# Reshaping a minibinder against a plant phosphotransfer protein

An aspartate sits on one helix of the target, its negative charge right beside a patch of leucine, valine and phenylalanine. The target is a histidine-containing phosphotransfer protein from Brassicales, and the binder is a 66-residue miniprotein that meets it with two helices. All structures and binding effects described here come from computation, not experiment.

Target sequence: MDALISQLQRQFRDYTISLYQQGFLDDQFTELKKLQDDGSPDFVAEVLTLFFEDCVKLISNMARSLDKTTGAVDFSQVGASVHQLKGSSSSVGAKRVKALCVSFKEYCEAKNYEGCVRCLQQVDIEYKALKTKLQDMFNLEKQIIQAGGRVPQVDIN

Starting binder: KKKKKKKKEAKGLLALFARLLRRLIDELEEVEDEEEQEELRARIDRILKFIARVVEQFADEDDDDE

Each variant is built on, and compared with, the working design, meaning the best one so far.

## 1. R19→K

R19, on the binder's first helix, forms a salt bridge with that aspartate, target D54, and rests against target Q84. Here is the prediction for R19→K: binding is sharply down.

The variant has no reliable modelled placement, so its contacts cannot be read. Lysine keeps the charge, which suggests that arginine's longer reach or broad guanidinium group matters too. R19 stays.

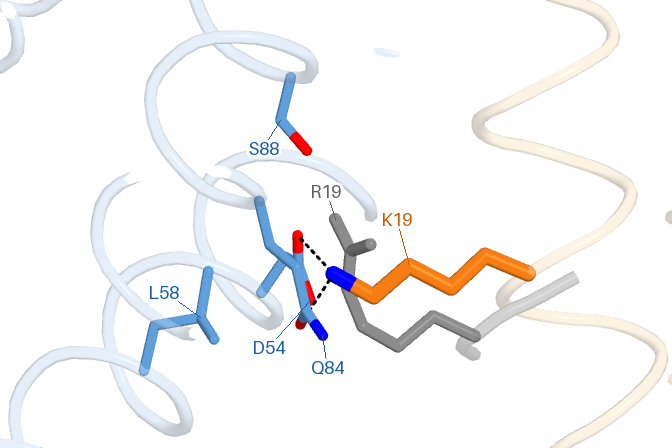
R19→K near target D54 and Q84, with the old side chain in gray, the new one in orange and target residues in blue. The close-ups each come from a single predicted structure, whose polar contacts are dashed; a bond that most other predictions lack is treated as absent in the text.

## 2. L16→F

Binder L16, also on the first helix, lies against target F51, D54 and S88. L16→F leaves the predicted hold on the target tighter than the working design's.

Phenylalanine keeps those neighbors and adds target L50, probably because its ring fills the hydrophobic patch more fully. Binder R19 gains a hydrogen bond to the backbone of target Q84 and binder L20 reaches target D54, while binder K5 leaves target Q28. F16 joins the working design.

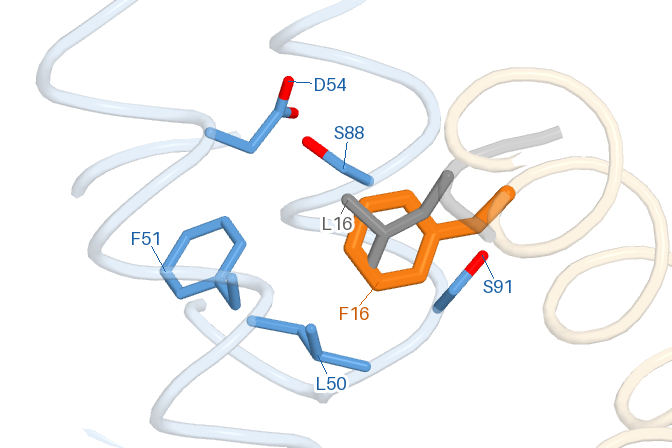
L16→F among target L50, F51, D54 and S88.

## 3. F50→L

F50, on the binder's second helix, contacts target F43, E46 and L50. For modelled binding, F50→L is beneficial.

The leucine retains target F43 and E46 but no longer reaches the target's L50. Elsewhere, binder E9 gains a hydrogen bond to target Q28. A smaller side chain may let the helices settle better, though the contacts alone do not establish why. This replacement is kept.

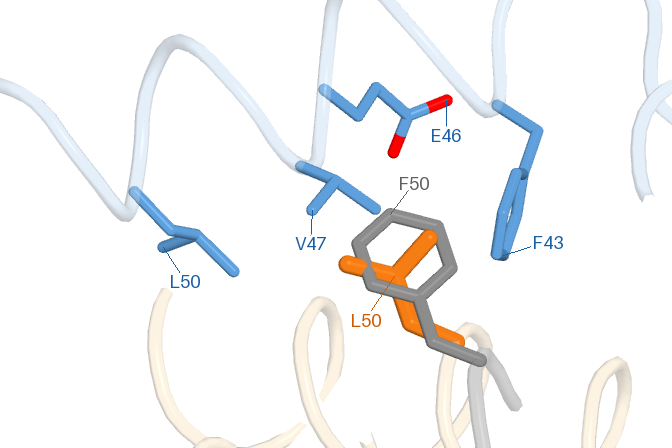
F50→L beside target F43, E46, V47 and L50.

## 4. R19→Y

Binder R19 now combines its salt bridge to target D54 with packing and a backbone hydrogen bond at target Q84. With R19→Y, computed binding drops steeply.

Tyrosine touches both residues and hydrogen-bonds to D54, but the salt bridge and backbone bond are gone. Binder F16 and F17 also lose target L50, and binder E9 loses its hydrogen bond to target Q28. A neutral, rigid ring seems a poor substitute, and R19 is retained.

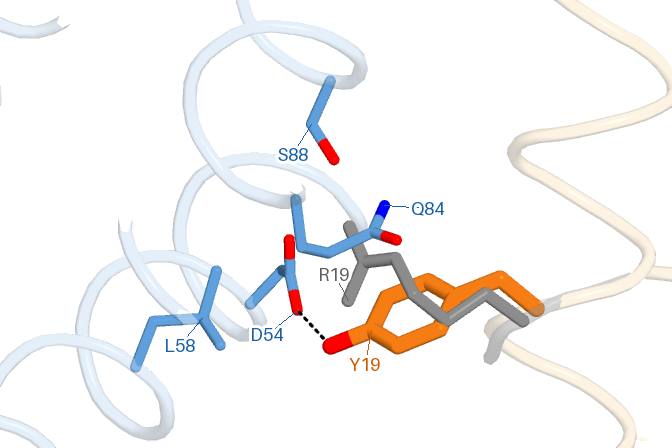
R19→Y near target D54, L58, Q84 and S88.

## 5. E34→G

Binder E34, on the second helix, has no lasting contact with the target. E34→G leaves the expected grip about as it was.

Glycine makes no contact either. It tends to destabilize helices, but no such cost shows in the binding prediction. The working design is unchanged.

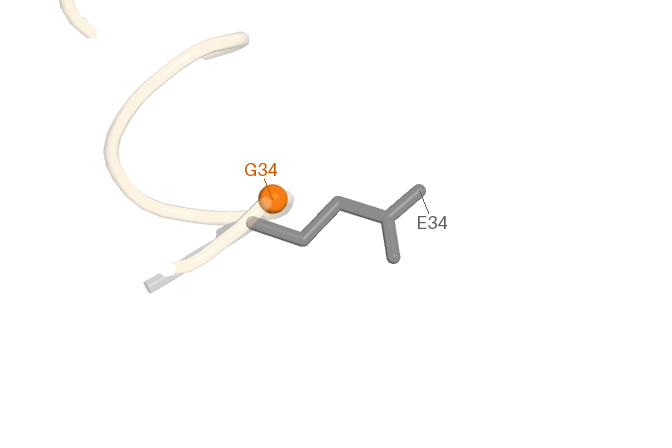
E34→G, with no target residue close enough to draw.

## 6. E39→R

E39 is another second-helix residue without a steady partner on the target. For predicted binding, the charge reversal E39→R is inconsequential.

Arginine finds no partner, and is presumably too far from the target's acidic residues to profit from them. E39 stays.

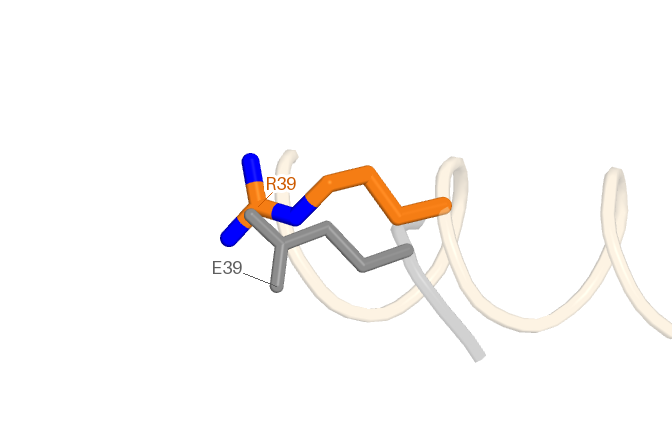
E39→R, with no target residue near enough to show.

## 7. E27→D

Binder E27, on the first helix, forms a salt bridge with target K57 in the working design. The forecast for E27→D is that binding is essentially flat.

The shorter aspartate loses that bridge, while one appears between binder R46 and target E46. The two may offset each other, or the exposed pair may simply contribute little. E27 is retained.

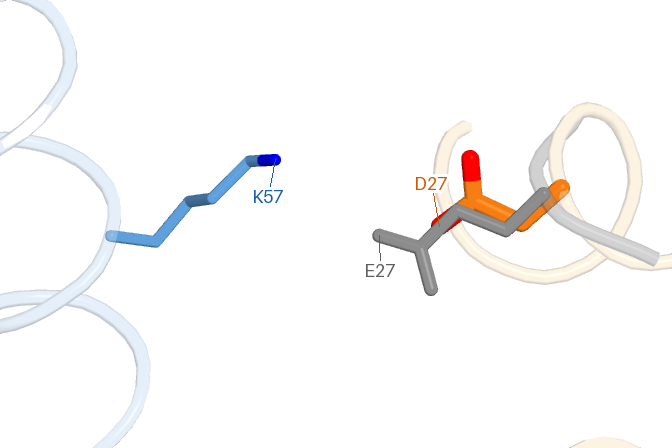
E27→D beside target K57.

## 8. R19→H

This replacement again concerns binder R19, which links target D54 and Q84. R19→H leaves the modelled hold far looser.

Histidine hydrogen-bonds to D54 and touches Q84, without the salt bridge or backbone bond. Binder K5 loses target E31, and binder F17 loses target L50. Short and mostly neutral, histidine probably cannot reproduce arginine's connections. R19 remains.

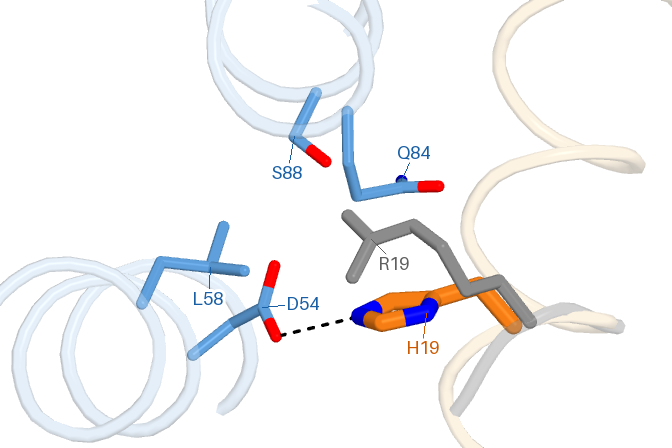
R19→H near target D54, L58, Q84 and S88.

## 9. R19→K

Lysine now replaces binder R19, the partner of target D54 and Q84, with F16 and L50 present in the binder. For computed binding, R19→K is very harmful.

Lysine only grazes target H83 and Q84 and makes no bridge to D54. Positive charge alone appears insufficient: arginine's forked tip can donate hydrogen bonds across a wider span. The working design keeps it.

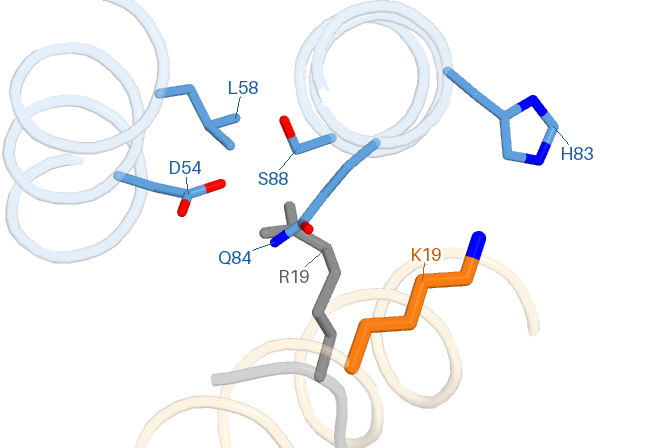
R19→K near target D54, H83 and Q84.

## 10. F16→I

Binder F16 nestles among target L50, F51, D54 and S88. Here is the prediction for F16→I: binding falls a long way.

No dependable bound arrangement emerges. Isoleucine is as hydrophobic as the original leucine but branches next to the backbone, so shape probably matters as well as size. F16 stays.

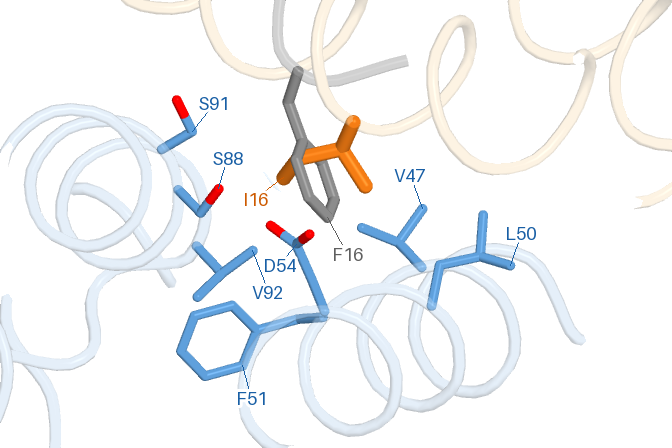
F16→I among target L50, F51, D54 and S88.

## 11. L13→F

Binder L13, on the first helix, touches target L32 and F43 in the working design. L13→F leaves the predicted hold much weaker.

The ring keeps L32 and reaches target L35 and S91, but loses F43. It may be too bulky to sit where leucine does, so its new neighbors need not mean a better fit. L13 is retained.

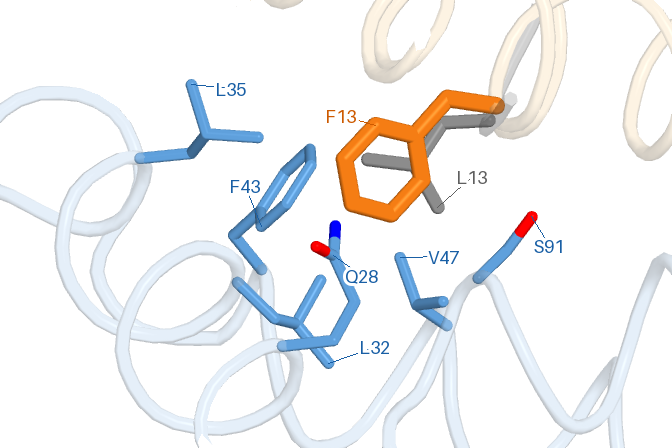
L13→F near target L32, L35, F43 and S91.

## 12. R23→S

Binder R23, a helical turn beyond R19, also forms a salt bridge with target D54 and lies against target K57. For expected binding, R23→S makes little difference.

Serine gives up the bridge and hydrogen-bonds to K57. With binder R19 already serving D54, another arginine may add little. The replacement is not adopted.

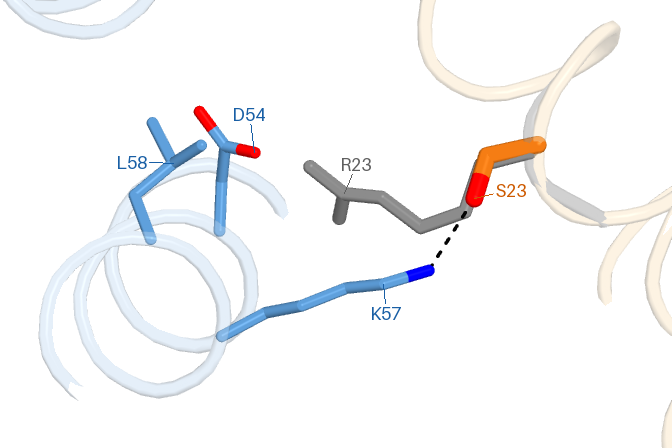
R23→S near target D54, K57 and L58.

## 13. R23→T

Threonine now replaces the same arginine, which contacts target D54 and K57. With R23→T, modelled binding is roughly level.

Threonine makes no steady contact, so serine's hydrogen bond is probably not what rescued the previous variant. The position appears tolerant, and R23 stays.

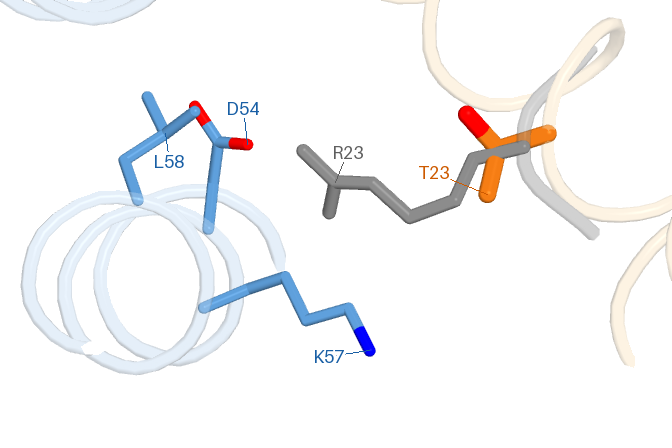
R23→T near target D54, K57 and L58.

## 14. E9→Y

Binder E9, early in the first helix, hydrogen-bonds to target Q28 and touches target E31 and L32. E9→Y leaves the computed hold much as before.

Tyrosine spreads across target Q28, E31, L32, L35 and S91, hydrogen-bonding to the S91 backbone. Binder K5 gains a salt bridge with target E31. However, the Q28 hydrogen bond goes and binder L13 loses target L32, so gains and losses may cancel. E9 is kept.

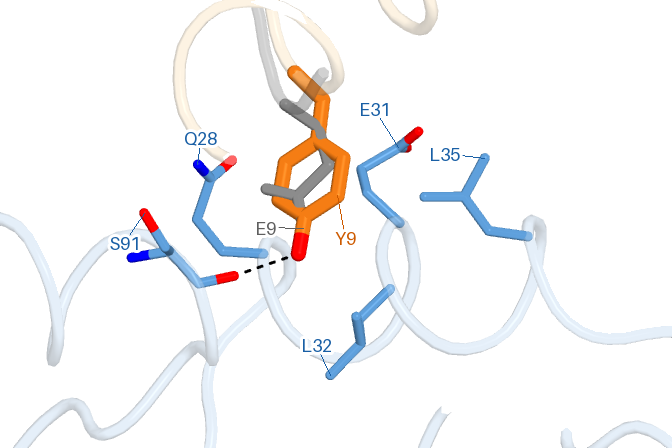
E9→Y among target Q28, E31, L32, L35 and S91.

## 15. G12→L

Binder G12, on the first helix, hydrogen-bonds through its backbone to target S91. For predicted binding, G12→L is an improvement.

That bond gives way to side-chain packing against target Q28, S90 and S91, and binder R46 gains a salt bridge with target E46. Leucine probably fills space that glycine leaves empty, and it also favors a helix. L12 enters the working design.

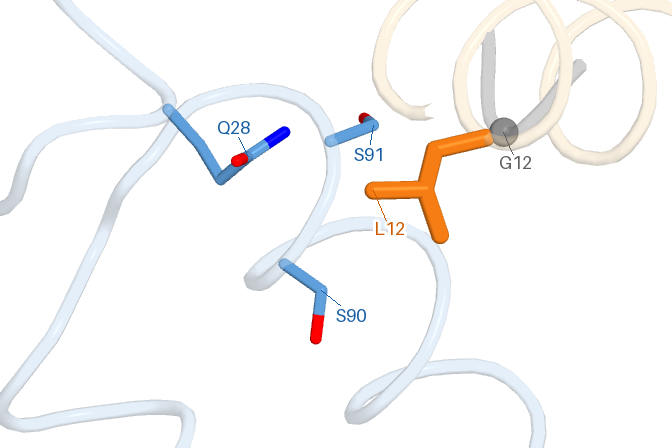
G12→L beside target Q28, S90 and S91.

## 16. R19→Y

With L12 in place, binder R19 still bridges to target D54 and bonds to the backbone of target Q84. The prediction for R19→Y is that binding is far lower.

Tyrosine again touches both and hydrogen-bonds to D54, without restoring either of those links. Binder E9 shifts its contacts, losing target L32 and approaching the like charge of target E31, which binder K5 no longer touches. The added leucine apparently cannot compensate, and R19 stays.

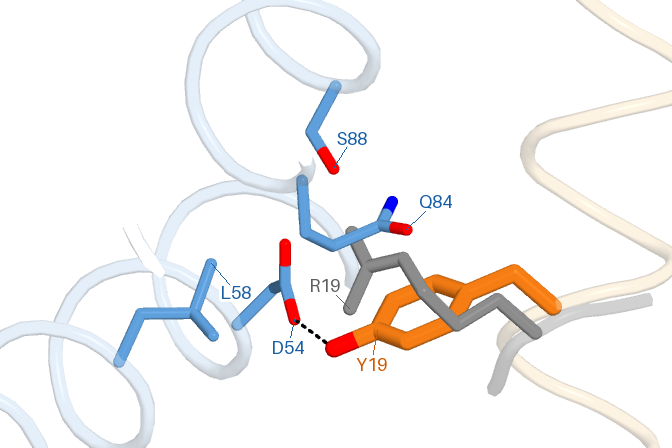
R19→Y near target D54, L58, Q84 and S88.

## What the target wants

The best design is variant 15, combining G12→L + L16→F + F50→L. It has a confidently modelled interface and is predicted to bind far better than the starting binder.

Final binder: KKKKKKKKEAKLLLAFFARLLRRLIDELEEVEDEEEQEELRARIDRILKLIARVVEQFADEDDDDE

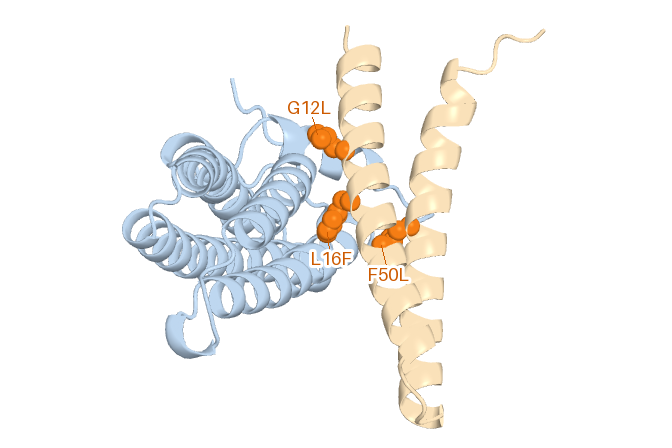
The final complex, with the target in pale blue, the binder in pale orange and the side chains that differ from the start as orange spheres.

The predictions favor arginine at binder position 19, joining target D54 to the backbone of Q84, with lysine, histidine and tyrosine all to be avoided. They also favor hydrophobic side chains sized to their surroundings: phenylalanine at 16 against target L50 and F51, leucine at 12 against target S90 and S91, leucine at 13 beside target L32, and leucine at 50 against target F43. Isoleucine at 16 and phenylalanine at 13 carry large predicted costs.

Binder F17, L20 and I47 add packing around target L50, while binder R43, R46 and R53 pair with target E53, E46 and D37, though no variant tests these positions. The replacements tried at binder positions 9, 23, 27, 34 and 39 hardly move predicted binding. Overall, the predictions favor one well-placed arginine and a closely fitted hydrophobic face over simply adding contacts.